The target was a RES domain-containing protein from Bacteroidota.

Target sequence: MLVYRVSKTQYANDLNGTGAKLFGGRWNHIDTPCIYTAESRSLAVLEYSVNVNIEFIPRALSICIFEIDEKSVKEIKQKKLPGDWQEIPAPYSTKDFGTKLLLKGTPIIKIPSIVIKDEFNYILNPNYLDKNFKLIEIKDFVYDLRVKNK

Starting binder sequence: SLENLSLSELYKLAKKAYKATKNPKIKKALKEILDGFDIADGASEESKKEVIRRALKLYEKYR

The two are predicted to dock like this:
Amino acid sequence: MLVYRVSKTQYANDLNGTGAKLFGGRWNHIDTPCIYTAESRSLAVLEYSVNVNIEFIPRALSICIFEIDEKSVKEIKQKKLPGDWQEIPAPYSTKDFGTKLLLKGTPIIKIPSIVIKDEFNYILNPNYLDKNFKLIEIKDFVYDLRVKNK
Amino acid sequence: SLENLSLSELYKLAKKAYKATKNPKIKKALKEILDGFDIADGASEESKKEVIRRALKLYEKYR
């Protein structure tokens, strides 16, 4: 199946999870690399939009398309998530939860989106690149600024 | 102090340090942070602030 990530074009070929390693995310601590993707292009754009202020949107963006092995996906049912999983900013509990799964060697984690609850994000473990998922395409993406200033 | 600055203020200081540094390792580290700042990683504002504060402290120490 295909999953999608919006990325600064300069880092679109970085498959080491460097951004998540440097800054952390909802489901990973700083120093734990991973790759955040969404089930659709529109969800990937929306996830990007909620996390990036308009003044910081770079001139050159790409949509990265990954093919993932569905048999390697660990789906986390909402009842098994930390009770505070939807808090903003991201709580320590979700960072710890996702980090533990990554460190245990989980190839791909399917998590509900906090932005669109009936849609899903897929966290890719870089240790499983070219085993359980691969980057198949990078396309130029022009961000529509009307998304943020309405 | 760096602890009291907004994310925007810290980002501006990081850009200034990037242009000013004579240390190639500091320049590379600051460039990676500044270029990666707008990655859709779900990073919190506090996590971004802490990463920038750490880099600015290294800049002040090793310029």

All structures and effects described here were predicted by computation, and none was measured.

A43K seemed to diminish predicted affinity. Binder Ala43, in the loop between helices 2 and 3, had rested against target Phe23. With lysine there, no reliable binding pose emerged, so its contacts could not be assessed. A long, charged side chain may have been a poor substitute for a methyl group beside an aromatic ring.

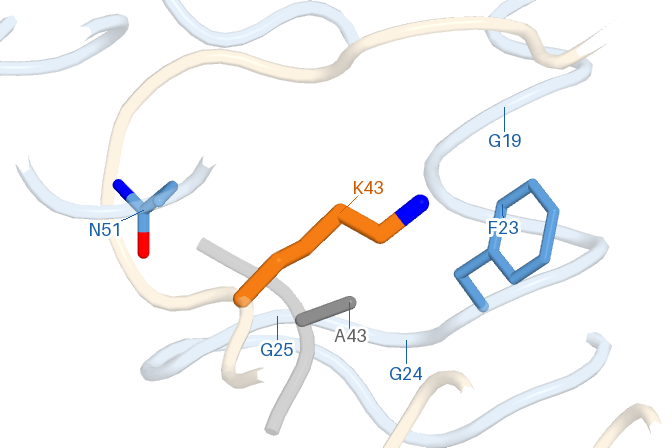
A43K near target Gly19, Phe23, Gly24, Gly25 and Asn51, with the old side chain in gray, the new one in orange and target residues in blue. The close-ups each come from a single predicted structure, whose polar contacts are dashed; a bond that most other predictions lack is treated as absent in the text.

In the I33T variant, the predicted interaction with the target was roughly preserved. Binder Ile33, in helix 2, had packed against target Phe23, which the smaller threonine only grazed. Binder Phe37 and Ala40 moved onto that ring and Asp38 reached target Tyr11, perhaps in compensation. Meanwhile, Ala40 left target Tyr48, and binder Asp41 stopped packing against target Gly19 and Ala20. The starting design remained the running best.

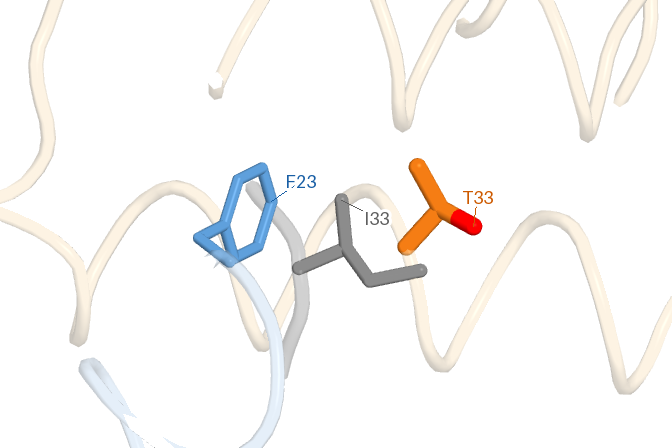
I33T beside target Phe23.

For I39V+K48A, the model indicated impaired binding. Binder Ile39, in helix 2, had lain against target Tyr11 and Gly19. Binder Lys48, in helix 3, had packed against target Phe23 and hydrogen-bonded to the backbone of target Asn51. Both swaps shortened an interface side chain, and alanine could not supply that hydrogen bond, but the variant had no dependable pose and neither swap could be singled out.

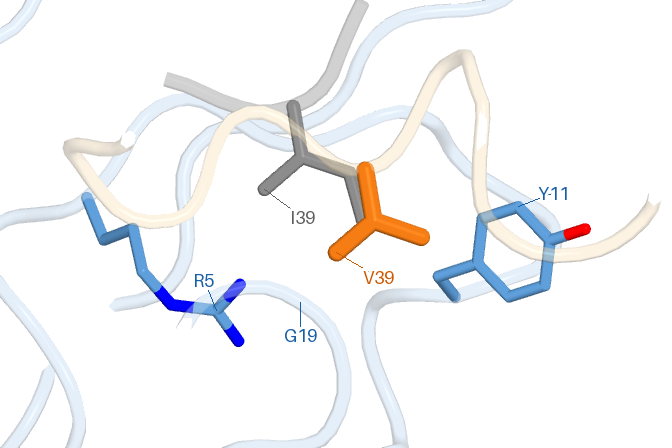
I39V with target Arg5, Tyr11 and Gly19.

Against the target, the K31E form was predicted to perform worse than the running best. Binder Lys31, in helix 2, had made no persistent contact with the target, yet reversing its charge left the complex without a well-defined pose. The contacts did not explain this result.

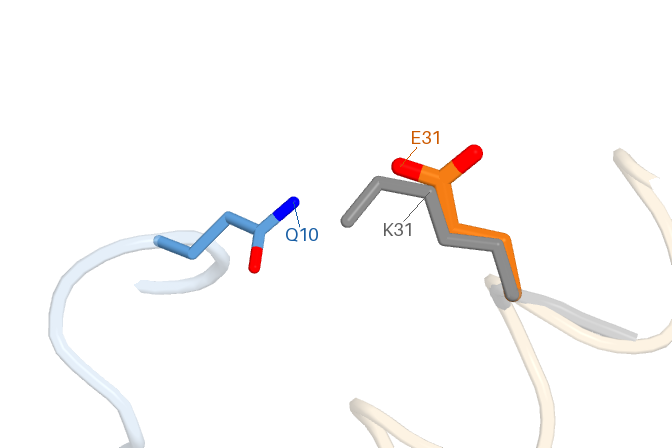
K31E, overlaid on the earlier design's pose, with target Gln10.

I39M seemed to enhance predicted affinity greatly, and the variant became the running best. Where isoleucine had touched target Tyr11 and Gly19, methionine kept Tyr11 and reached Thr18 instead. Binder Phe37 and Ala40 gained target Phe23 and Asp38 gained target Tyr11, while Ala40 lost target Tyr48 and Asp41 no longer packed against target Gly19 and Ala20. The same rearrangement had accompanied I33T without benefit, which suggested that the gain came from the fit of the longer, unbranched methionine itself.

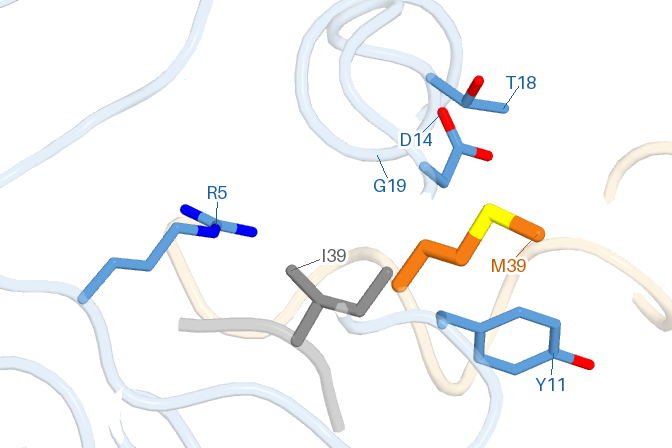
I39M with target Arg5, Tyr11, Asp14, Thr18 and Gly19.

In the D35Y variant, the computed interaction stayed at about the same strength. Binder Asp35, in helix 2, had only brushed target Tyr11. Tyrosine packed against target Tyr11, Asp14 and Thr18 and hydrogen-bonded to Asp14. Binder Met39 also gained contact with Asp14 and a backbone hydrogen bond to target Arg5. These additions brought no clear advantage, possibly because burying polar groups cost as much as it returned, and the swap was not kept.

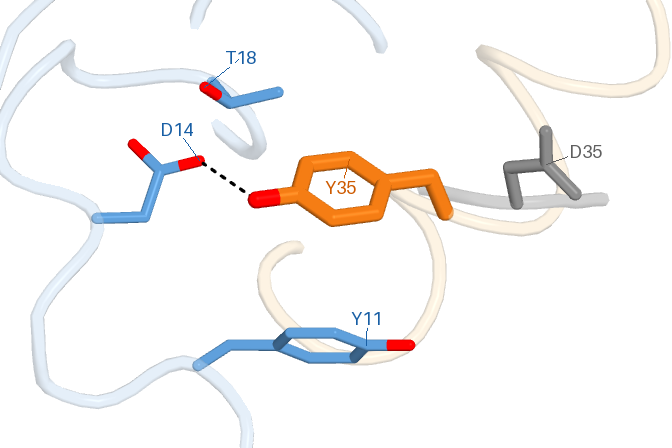
D35Y with target Tyr11, Asp14 and Thr18.

Model output for I33A pointed to severely impaired binding. Unlike Ile33, alanine scarcely reached target Phe23, and binder Phe37 lost its hold on that ring as well. Threonine had been tolerated here, albeit before Met39 was introduced. Position 33 may therefore have needed enough bulk to support Phe37, which a branched side chain could offer and a methyl group could not.

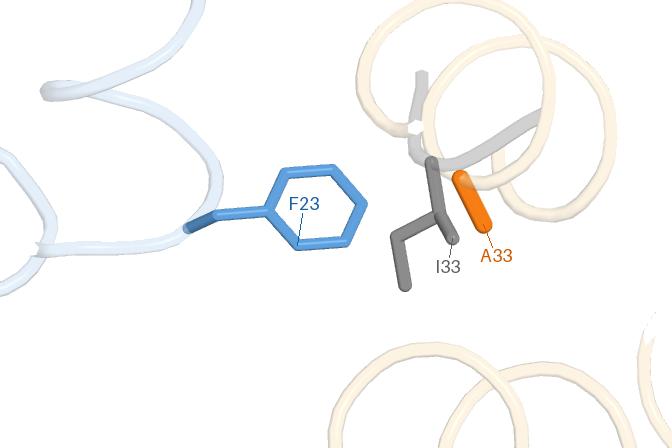
I33A beside target Phe23.

The Y11D+F37V form was predicted to perform far worse than the running best. Binder Tyr11, in helix 1, had packed against target Phe56, and binder Phe37, in helix 2, against both Phe23 and Phe56. With both rings removed and a charge introduced, no credible pose was found. Loss of aromatic cover over these hydrophobic residues was a likely cause, although the share of each swap was unknown.

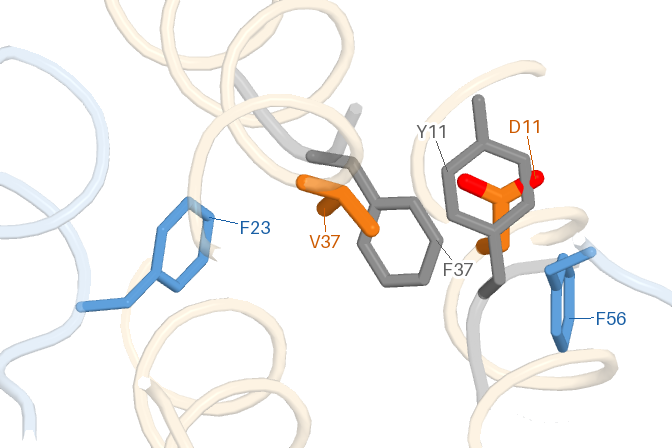
Y11D+F37V with target Phe23 and Phe56.

A40I seemed to diminish predicted affinity sharply. Binder Ala40, in the loop after helix 2, had sat against target Phe23, whereas isoleucine lay against target Tyr48 and Val52. Binder Met39 gained target Gly19, and Asp41 regained Gly19 and Ala20. However, binder Ile33 and Phe37 both lost Phe23, and binder Tyr11 lost target Phe56. The larger side chain apparently displaced the binder from its main hydrophobic contacts.

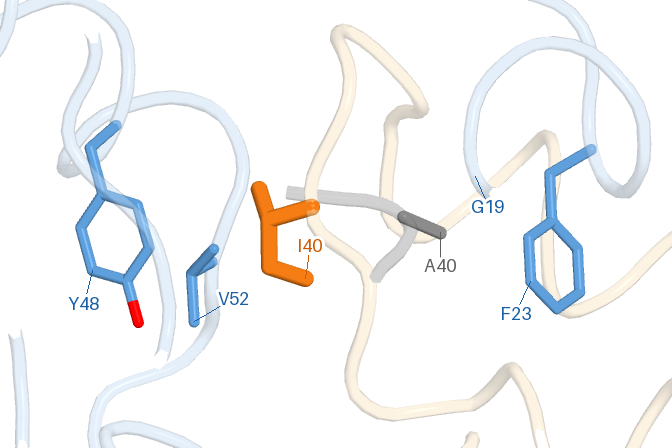
A40I with target Gly19, Phe23, Tyr48 and Val52.

In the V51I variant, the modelled interaction was weakened. Binder Val51, in helix 3, had packed against target Phe23; isoleucine kept that contact and added target Ile30. The contacts alone did not account for the decline, though the extra carbon may have crowded a space that valine already filled.

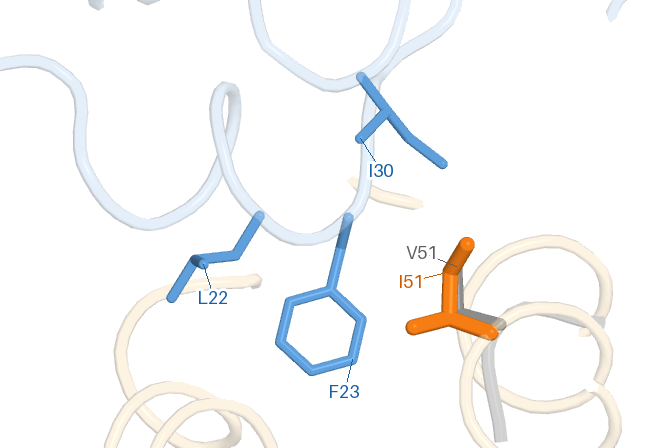
V51I with target Leu22, Phe23 and Ile30.

For D35E+D38F, the model indicated improved binding, and both helix 2 swaps were carried forward. Binder Glu35, like the aspartate before it, only skimmed target Tyr11. Binder Asp38 had packed against target Lys8 and Tyr11 and formed a salt bridge with Lys8. Phenylalanine gave up the salt bridge but kept both packing contacts and added target Phe56. Elsewhere, binder Met39 gained target Asp14 and a backbone hydrogen bond to target Arg5, and Ala40 gained target Gly19. A ring plausibly suited this partly aromatic patch, but this variant alone could not separate the two swaps.

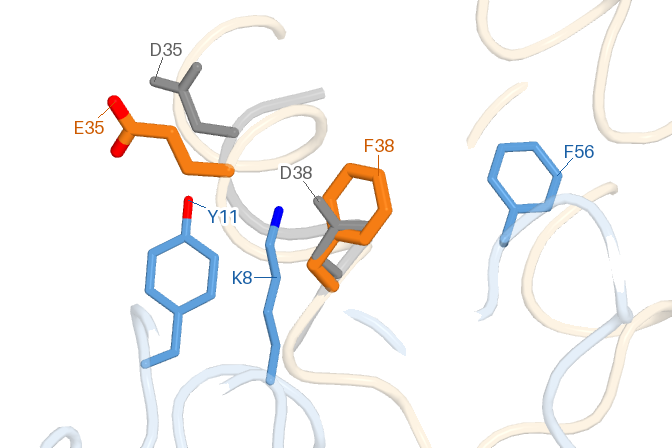
D35E+D38F with target Lys8, Tyr11 and Phe56.

The R54E form was predicted to perform on a par with the running best and was not retained. Binder Arg54, in helix 3, had been in marginal contact with target Ile30, and glutamate made no lasting contact. The position was probably too peripheral for its charge to matter.

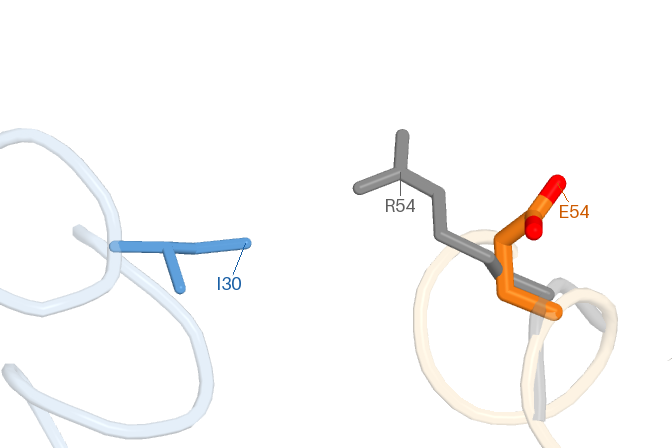
R54E near target Ile30.

A40I+A43R seemed to reduce predicted affinity greatly. In the binder loop, Ile40 kept alanine's contacts with target Gly19 and Phe23 and added Ala20. Arg43 abandoned Phe23, packing against target Tyr36 and forming a salt bridge with target Glu47. Binder Phe37 lost Phe23, Met39 lost target Asp14, and Asp41 lost its backbone hydrogen bond to target Asn51. Arginine's own effect was not isolated, but both variants containing Ile40 had pulled Phe37 off Phe23, and the new salt bridge evidently did not offset the losses.

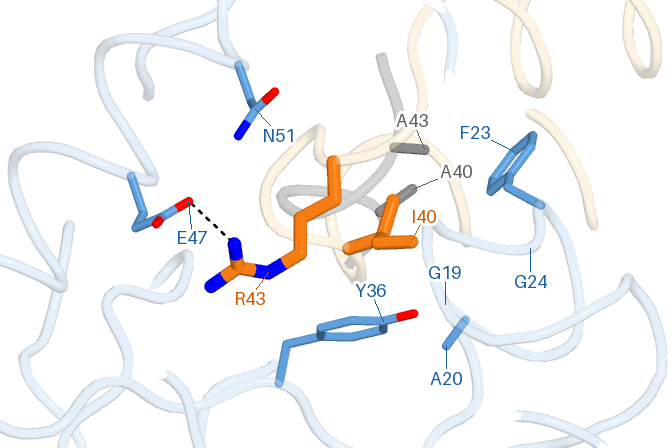
A40I+A43R with target Gly19, Ala20, Phe23, Gly24, Tyr36, Glu47 and Asn51.

In the G42H variant, the predicted interaction was strengthened, making it the running best. Binder Gly42, in the same loop, had made only glancing contact with target Gly25 and Asn51. Histidine packed against target Tyr36, with no other contacts changing. This position apparently had room for a ring, which could engage the tyrosine while leaving the packing around target Phe23 undisturbed.

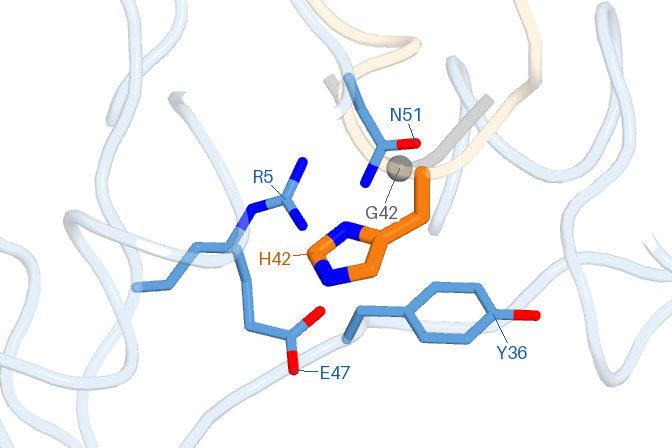
G42H with target Arg5, Tyr36, Glu47 and Asn51.

Model output for E35D showed essentially unaltered binding, and Glu35 was kept. The restored aspartate packed against and hydrogen-bonded to target Tyr11, which glutamate had hardly touched. Since this reversal had so little effect, the earlier gain from D35E+D38F most likely came from Phe38.

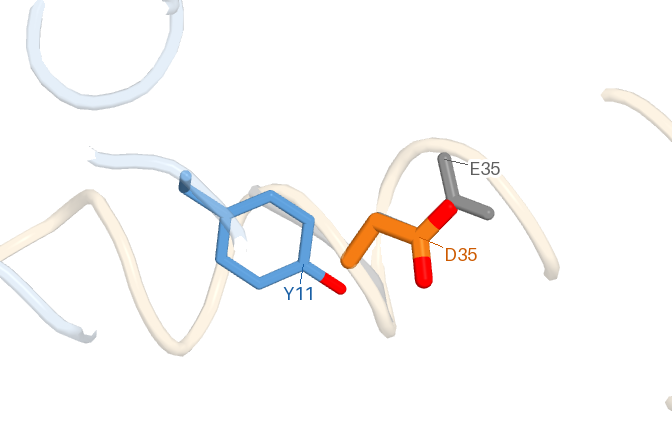
E35D beside target Tyr11.

The L13A form was expected to bind about as well as the running best, which it did not replace. Neither leucine nor alanine at this position in binder helix 1 made sustained contact with the target, consistent with a site outside the interface.

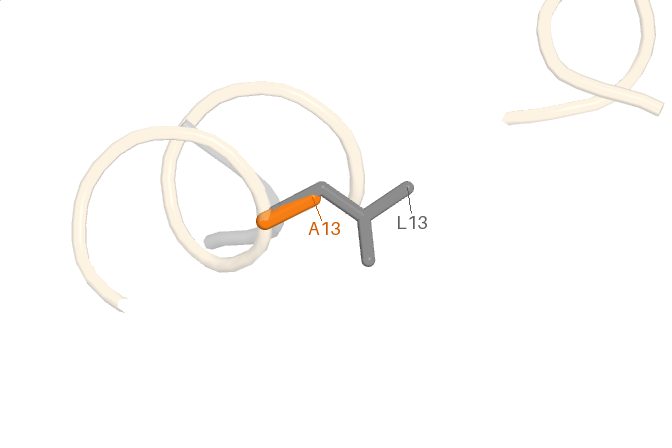
L13A, with no target residue close enough to be drawn.

V51Y seemed to diminish predicted affinity substantially. Tyrosine retained the contact of binder Val51 with target Phe23 and extended to target Leu22 and Ile30. As with isoleucine, a larger side chain touched more of the target yet fared worse. The steeper decline with tyrosine suggested a tight limit on size at this position.

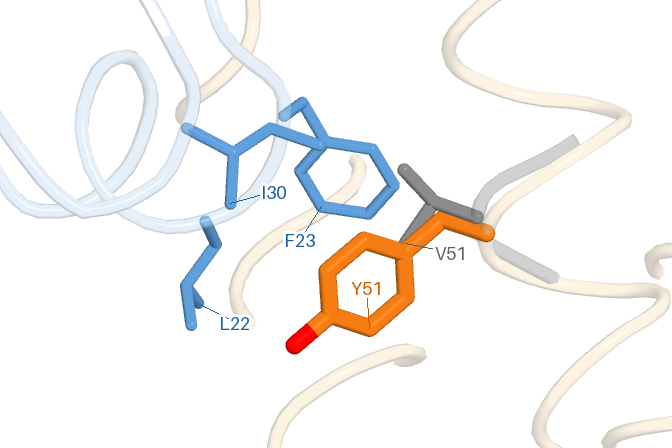
V51Y with target Leu22, Phe23 and Ile30.

The best design overall carried D35E+D38F+I39M+G42H. It was predicted to bind far better than the starting design, and its interface was modelled with confidence.

Final binder sequence: SLENLSLSELYKLAKKAYKATKNPKIKKALKEILEGFFMADHASEESKKEVIRRALKLYEKYR

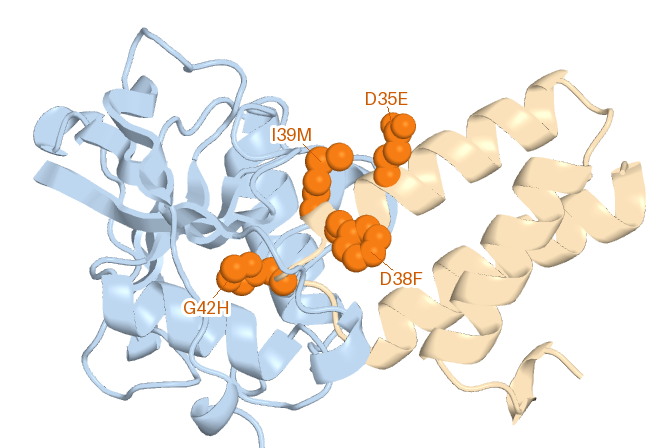
The whole final complex, with the target in pale blue, the binder in pale orange and the side chains that differ from the start as orange spheres.

Taken together, the predictions favored close hydrophobic packing around two target rings. Target Phe23 was enclosed by binder Phe37, Ala40, Ala43, Lys48 and Val51, with a branched residue at position 33 apparently lending support. Target Phe56 was covered by binder Leu7, Tyr11, Phe37 and Phe38. The gains pointed to a long, flexible, nonpolar side chain at position 39, against target Tyr11, Asp14 and Thr18; an aromatic one at 38, among target Lys8, Tyr11 and Phe56; and a histidine ring at 42, against target Tyr36.

Polar contacts completed the modelled interface, though none was tested alone. Binder Asp41 formed a salt bridge with target Arg5, which also hydrogen-bonded to the Met39 backbone. Binder Asp41 and Lys48 hydrogen-bonded to target Asn51, Glu45 to target Asn53, and Ser47 to the backbone of target Phe23. Binder positions 13, 35 and 54 tolerated the swaps tried.

The predictions disfavored enlarging binder Ala40 or Val51, placing a long basic side chain at 43, trimming position 33 to alanine and reversing the charge at 31. They also disfavored removing the rings at 11 and 37 together, or shortening 39 and 48 together. Added contacts were no guarantee of better predicted binding, least of all when they came at the expense of packing on target Phe23.